The starting design is a nanobody (VHH) that rests all three of its CDR loops on helices and an adjoining loop of its target, a DUF7344 domain-containing protein from Natronosalvus. Every structure and binding outcome described here is computed, not measured.

Target sequence: MPEDEPAIDEEDYVETAPLLASDSFYRALVERPRRRVLYYLLEREECSVDELADVLAGWETTTETMVAPDRRRQHELSLVHRHLPLLSEAGLVAYDSESGEISLVTVPEPAKALVRRAIEVETA

Starting nanobody: QVKLQESGGGLVQPGGSLRLSCASSVPILPFFASGWYRQAPGKQRELVAGIKFPGKTNYADSVKGRFTISRDDAKNTVFLQMNSLTTEDTAVYYCNAGRYYSGELYEYWGQGTQVTVSS

A model of the two together, with the target as the first chain:
Amino acid sequence: MPEDEPAIDEEDYVETAPLLASDSFYRALVERPRRRVLYYLLEREECSVDELADVLAGWETTTETMVAPDRRRQHELSLVHRHLPLLSEAGLVAYDSESGEISLVTVPEPAKALVRRAIEVETA
Amino acid sequence: QVKLQESGGGLVQPGGSLRLSCASSVPILPFFASGWYRQAPGKQRELVAGIKFPGKTNYADSVKGRFTISRDDAKNTVFLQMNSLTTEDTAVYYCNAGRYYSGELYEYWGQGTQVTVSS
């Protein structure tokens, strides 16, 4: 048994912010919509709930079937009632529920890389 | 207003290569689908290649293995690499992209770029 291999690479551990040791961070990443919201915000930094609902509806479209307005509304409702509150509680976004504005909180580069990689390998 | 502008067309000999670019006036990240169509004189416009978030591609049978579509979100550009060109590839090539905006689906088209393969 290799006794001297660390469970965590020393450079990664030193450079990894406390966020990557947080259960709440990984809980935020469990569901695809939250990973997609974070991925979008890595580039846009801020947007509205309406914009996120449009993006999620479009990104979920995988066939020639037309996405109905009810489907887009379902994305909006799940964002408002579940995903954005959870992302805010995890300290990843600032979400003003009255204005509907969302912004990304400062996220360390290792966490950004994880989100980008997860999106790159996901099935749409 | 969203604008798509193609570039990279031109005259090339059979067996040659061209790389088409489609630059967007706005970020392409919100666009769930982008693609290239082509139209030869007297023919219907046909899909050449498409790319869907997060990176799934599809191709017309006639170009599989020769053409590669890709996107660069940082440059807001979609590319079509065209190798092993034949005279049958001569056409105007159009960039296309789709997104939802305010709950409605919008489709955008470029003005086209001519590709001519001639010996």

Numbering runs sequentially along each chain, not by an antibody scheme. The binder's Leu29 and Phe32 (CDR1) and Phe53 (CDR2) gather around target Trp59, while its Lys52 hydrogen-bonds to the backbone of target Thr62. In CDR3, Tyr100 lies against the target, and the backbones of Ser102 and Gly103 hydrogen-bond to target Asp54. Each trial modifies the incumbent, the best design so far, and is compared with it.

## Trial 1: F53E

What happens when glutamate replaces binder Phe53, which touches target Arg36, Tyr39, Trp59 and Ile119?

Predicted affinity falls sharply, and no reliable binding arrangement emerges. Despite the nearby arginine, this largely hydrophobic patch probably suits a ring better than a charge.

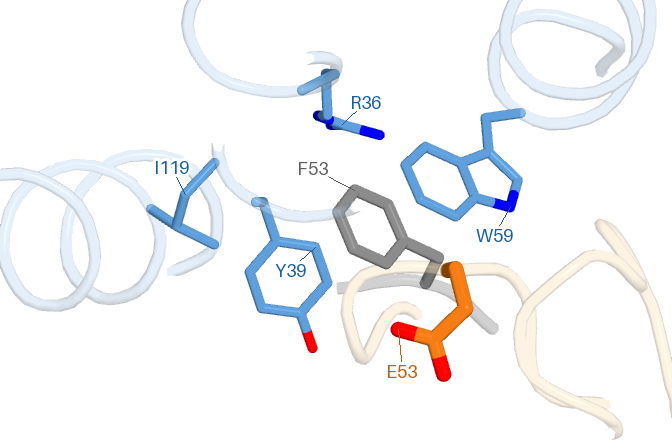
F53E beside target Arg36, Tyr39, Trp59 and Ile119, with the old side chain gray, the new one orange and target residues blue. Here and below, any dashes link polar atoms that lie close in one sampled model; the text goes by what most predictions agree on, which may be fewer bonds.

## Trial 2: L29S/F53T/P54R/Y101L

Binder Leu29 contacts target Tyr39, Tyr40, Glu43 and Trp59, and binder Phe53 fills the adjoining patch. Binder Pro54 grazes target Ile119 and Glu122, as binder Tyr101 does target Asp54. How does replacing all four turn out?

The predicted effect is strongly negative, leaving the binder's placement uncertain. Trading two hydrophobic contact residues for small polar ones is a plausible cause, though no replacement is isolated.

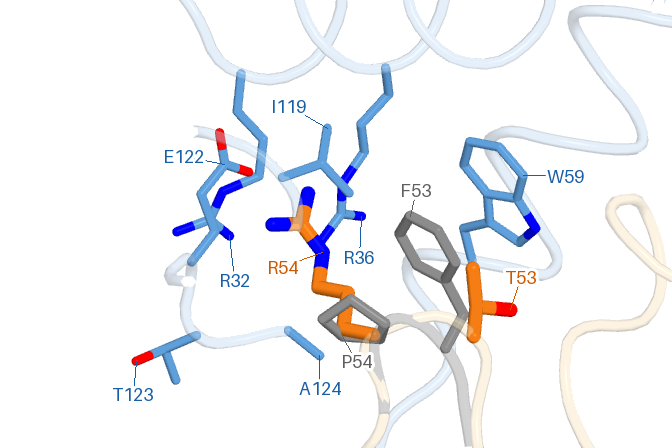
P54R/F53T, laid onto the earlier design's pose, near target Arg36, Trp59, Ile119 and Glu122.

## Trial 3: F32L

Binder Phe32 lies against target Gly58 and Trp59. What does leucine do there?

It is expected to reduce affinity greatly, and the complex cannot be modelled with confidence. A flat ring may cover the surface over the glycine better than a branched chain can.

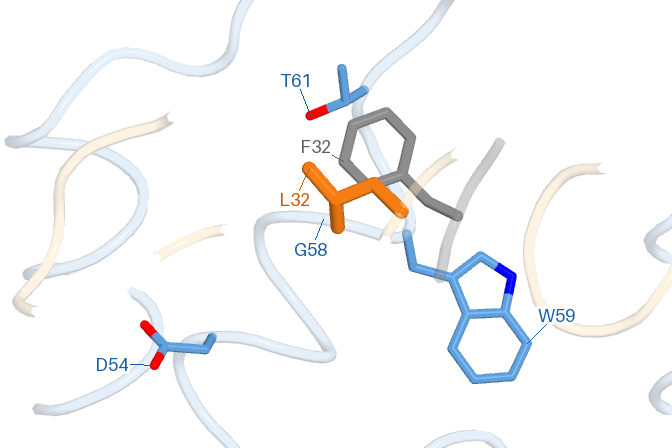
F32L near target Gly58, Trp59 and Thr61.

## Trial 4: G98L

Binder Gly98, at the base of CDR3, has no consistent target contact. What follows if it becomes leucine?

Predicted affinity rises, and G98L joins the incumbent. Leu98 has no consistent contact either, so contacts do not explain the gain; it may steady the loop.

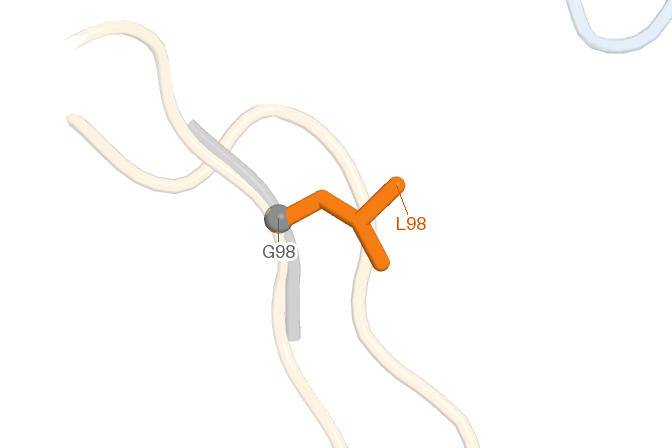
G98L, with no target residue close enough to draw.

## Trial 5: L29Y/P30L/K56L/S102N

Binder Leu29 now touches target Tyr40, Glu43 and Trp59. The binder's Pro30 meets target Tyr40, its Lys56 brushes target Thr123, and its Ser102 backbone bonds to target Asp54. What comes of changing them together?

The set is predicted to impair binding severely and yields no dependable pose. Tyrosine may be too bulky at position 29, but the other replacements could share the blame.

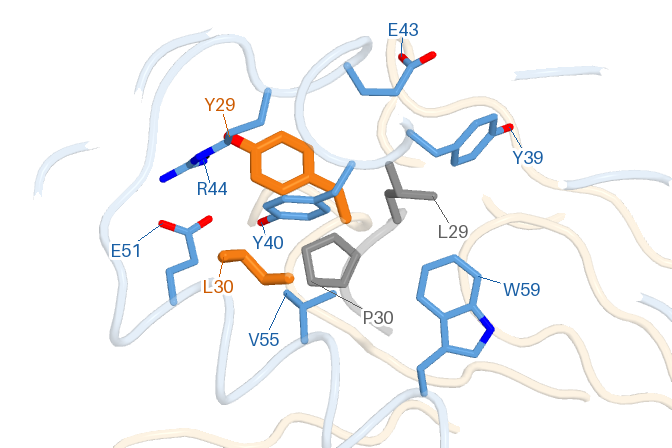
L29Y/P30L near target Tyr39, Tyr40, Glu43 and Trp59.

## Trial 6: G103Y

How does tyrosine fare in place of binder Gly103, whose backbone bonds to target Asp54?

Predicted affinity falls steeply, with no trustworthy placement on the target. In this version of the binder, the CDR3 turn may rely on glycine's flexibility.

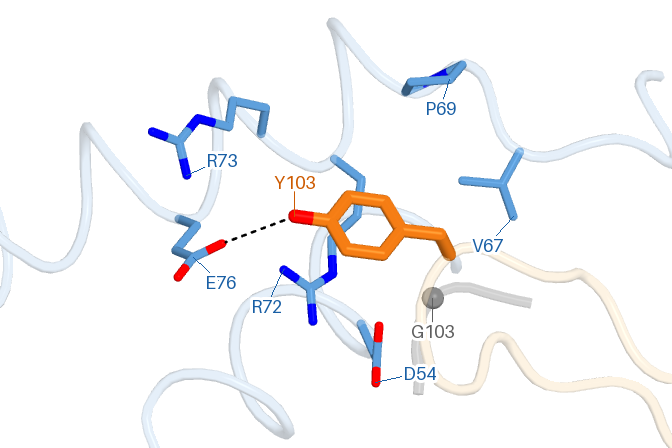
G103Y near target Asp54, Pro69 and Arg72.

## Trial 7: F32Y

Binder Phe32 now touches target Gly58, Trp59 and Thr61. What does adding a hydroxyl do?

The predicted effect is markedly negative, and the binding geometry becomes uncertain. The site may lack either room or a hydrogen-bond partner for the hydroxyl.

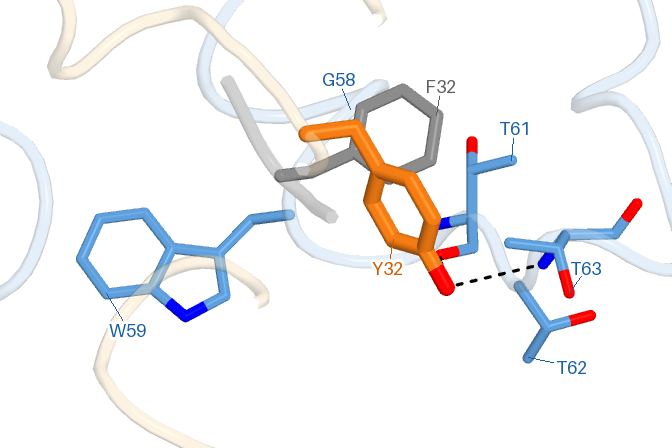
F32Y near target Gly58, Trp59, Thr61 and Thr62.

## Trial 8: F53G/G55Y/Y100S/Y101R

Binder Phe53 sits by target Trp59, and binder Tyr100 contacts target Asp54, Ala57, Gly58 and Val67, hydrogen-bonding to the valine's backbone. Binder Gly55 and Tyr101 skim target Thr123 and Asp54, respectively. What is the result of replacing all four?

The combination is expected to reduce affinity drastically, and no convincing complex forms. Losing the rings at 53 and 100 is the likeliest reason, although the effects cannot be separated.

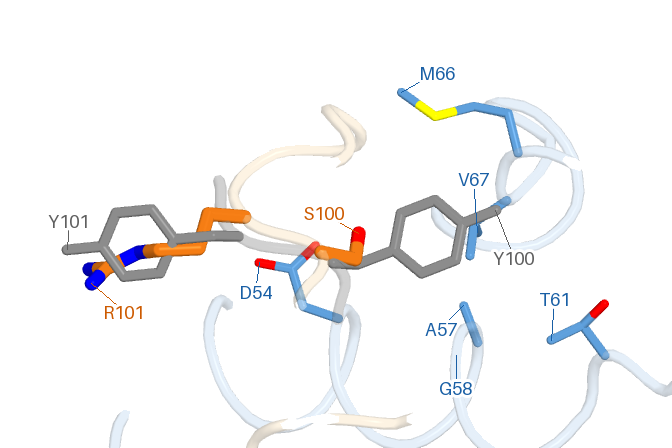
Y100S/Y101R near target Asp54, Ala57, Gly58 and Val67.

## Trial 9: L29F

Binder Leu29 nestles among target Tyr40, Glu43 and Trp59, its backbone bonded to the tryptophan. What if it alone changes, to phenylalanine?

Predicted affinity falls a long way, with no reliable pose. Both residues are hydrophobic, so size or shape is probably the obstacle.

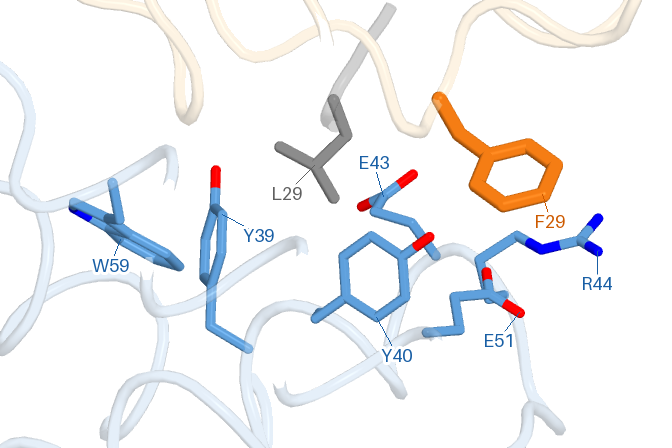
L29F near target Tyr39, Tyr40, Glu43 and Trp59.

## Trial 10: Y100H

How does histidine compare with binder Tyr100, which lies along target Asp54, Ala57 and Gly58 and bonds to the backbone of target Val67?

It is predicted to impair binding badly, leaving the docking unresolved. The smaller, more polar ring probably covers less of the helix.

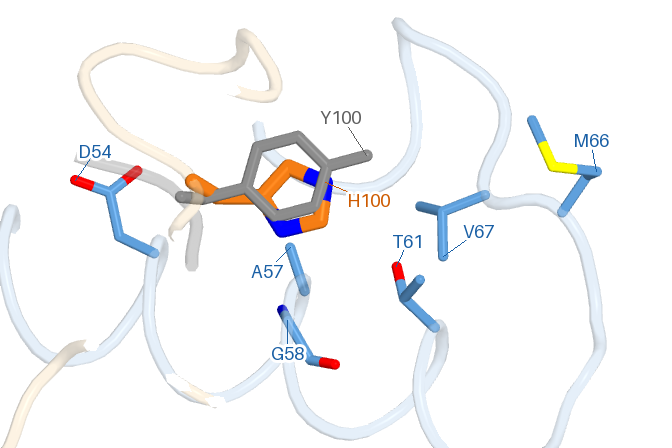
Y100H near target Asp54, Ala57, Gly58 and Val67.

## Trial 11: G103Q

What does glutamine do in place of binder Gly103, the backbone partner of target Asp54?

Its predicted effect is strongly negative. Gln103 rests against target Arg72, but the Asp54 bond disappears, as does a contact between binder Pro54 and target Glu122. The new contact apparently cannot repay those losses.

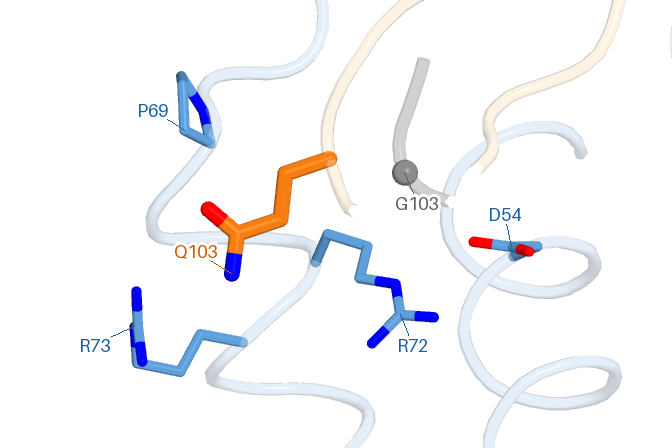
G103Q near target Asp54, Pro69 and Arg72.

## Trial 12: I28V/P30I/K56G/Y101R

Binder Ile28 has no lasting contact, binder Pro30 meets target Tyr40, and binder Lys56 and Tyr101 graze target Thr123 and Asp54, respectively. Where do these replacements lead?

Predicted affinity falls. Ile30 keeps the Tyr40 contact and Arg101 still grazes Asp54, while Val28 and Gly56 have no stable partners. Binder Pro54 shifts from target Glu122 and Thr123 to Arg36 and Trp59, binder Phe53 loses Arg36, and binder Tyr100 gains a bond to the backbone of target Thr65. CDR2 may be seated less well, though no single replacement can be blamed.

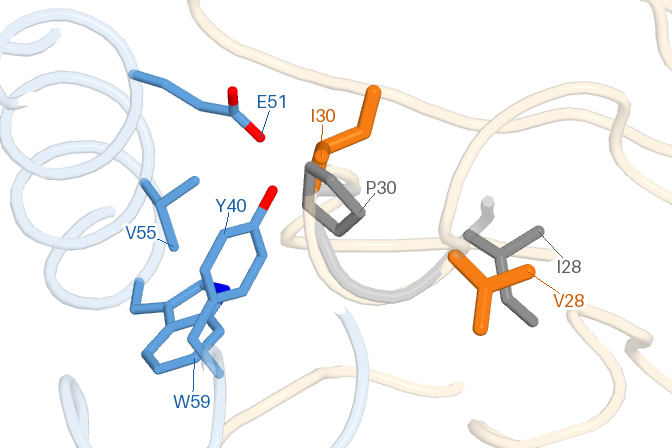
P30I/I28V near target Tyr40, Glu51, Val55 and Trp59.

## Trial 13: F32A

What happens when binder Phe32, against target Gly58, Trp59 and Thr61, becomes alanine?

This is expected to reduce affinity substantially, and the binder finds no clear position. A methyl group presumably leaves the ring's space empty.

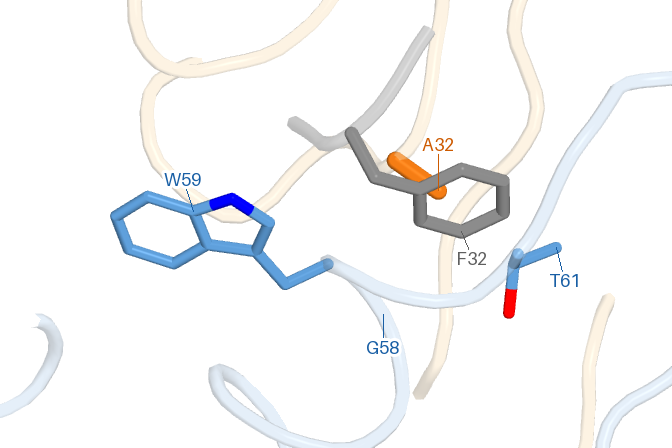
F32A near target Gly58, Trp59 and Thr61.

## Trial 14: A33S

Binder Ala33, in CDR1, makes no persistent target contact. How does serine perform there?

The predicted effect is positive, and the incumbent now carries A33S/G98L. Ser33 also lacks a persistent contact, leaving the gain unexplained, though it might help position the neighbouring Phe32.

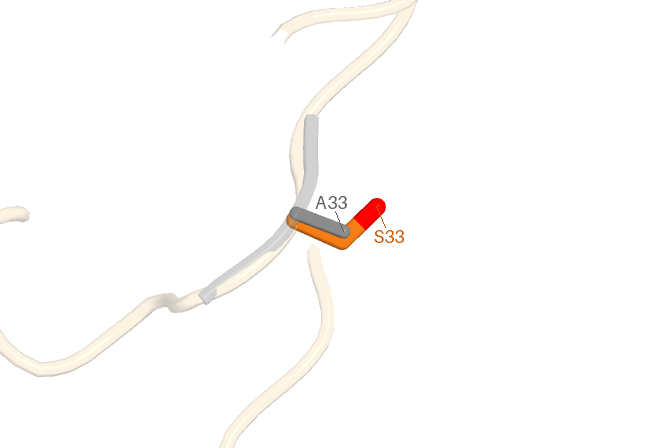
A33S, with no target residue near enough to show.

## Trial 15: G103Y with Ser33

Binder Gly103 still bonds through its backbone to target Asp54. What does tyrosine do in this incumbent?

It is predicted to impair binding, though less severely than in trial 6. Tyr103 leans on target Arg72 and gives up the Asp54 bond, apparently a poor exchange by itself.

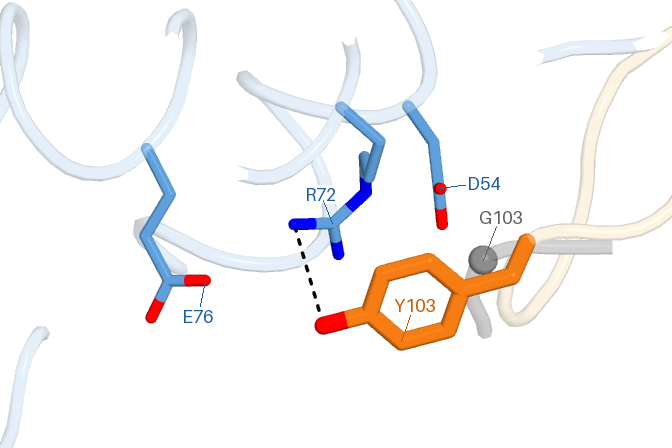
G103Y near target Asp54, Arg72 and Glu76.

## Trial 16: Y100R

Binder Tyr100 touches target Asp54, Ala57 and Gly58. What follows from arginine here?

Predicted affinity falls heavily, and no credible pose results. Any attraction to the aspartate seems insufficient to replace a ring lying against the helix.

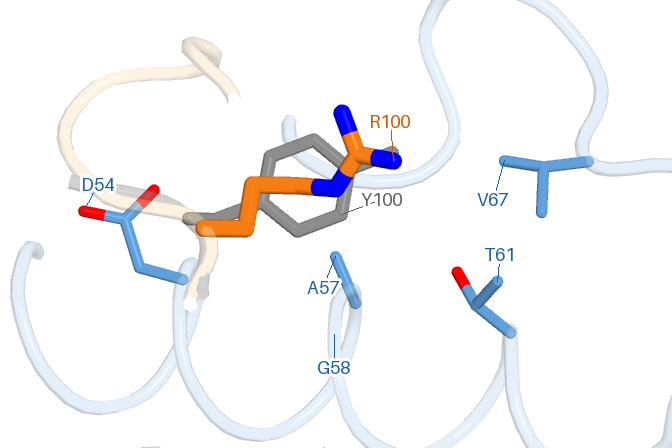
Y100R near target Asp54, Ala57, Gly58 and Val67.

## Trial 17: P30W/G55A/Y101F/G103Y

Binder Pro30 touches target Tyr40 and Val55, while binder Gly55 has no regular partner. Binder Tyr101 brushes target Asp54, to which binder Gly103 bonds. How do these replacements fare together?

They are expected to enhance affinity, and all four enter the incumbent. Trp30 rests on target Tyr40 and hydrogen-bonds to it and to target Glu51. Tyr103 trades the Asp54 bond for contacts with target Pro69 and Arg72, while Ala55 and Phe101 add no contacts. Elsewhere, binder Leu29 regains target Tyr39, binder Lys52 again bonds to the backbone of target Thr62, and the binder's framework Asp73 bonds to Tyr39.

Trp30 is a plausible contributor but is never tested alone. Since G103Y by itself lowers predicted affinity, its companions probably accommodate it or outweigh its cost.

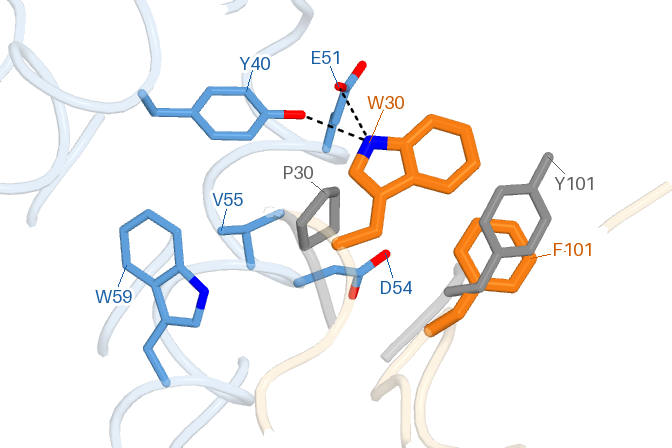
P30W/Y101F near target Tyr40, Glu51 and Asp54.

## The resulting design

The best design overall carries P30W/A33S/G55A/G98L/Y101F/G103Y. Its interface is modelled with confidence, and it is predicted to bind far better than the starting nanobody.

Its sequence: QVKLQESGGGLVQPGGSLRLSCASSVPILWFFSSGWYRQAPGKQRELVAGIKFPAKTNYADSVKGRFTISRDDAKNTVFLQMNSLTTEDTAVYYCNALRYFSYELYEYWGQGTQVTVSS

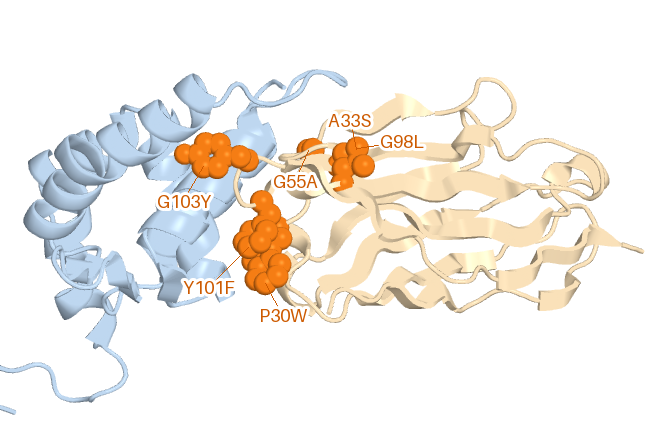
The whole final complex, with the target pale blue, the binder pale orange and side chains that differ from the start as orange spheres.

## What does this target want from a binder?

The predictions favor a closely fitted hydrophobic cluster around target Trp59, made of leucine at binder position 29 and phenylalanines at 32 and 53. They also favor tyrosine at 100, against target Asp54, Ala57 and Gly58. Hydrogen bonds from the binder's Lys52, Asp73 and Ser102 backbone surround this core.

The replacements to avoid are a larger ring at 29, a smaller or hydroxyl-bearing side chain at 32, an acid at 53, and histidine or arginine at 100.

Predicted gains lie outside the core. Leucine at 98 and serine at 33 each help without consistent target contact. Tryptophan at 30, reaching target Tyr40 and Glu51, is favored as part of a set with Ala55, Phe101 and Tyr103. Without that set, the predictions prefer glycine at 103 to either tyrosine or glutamine.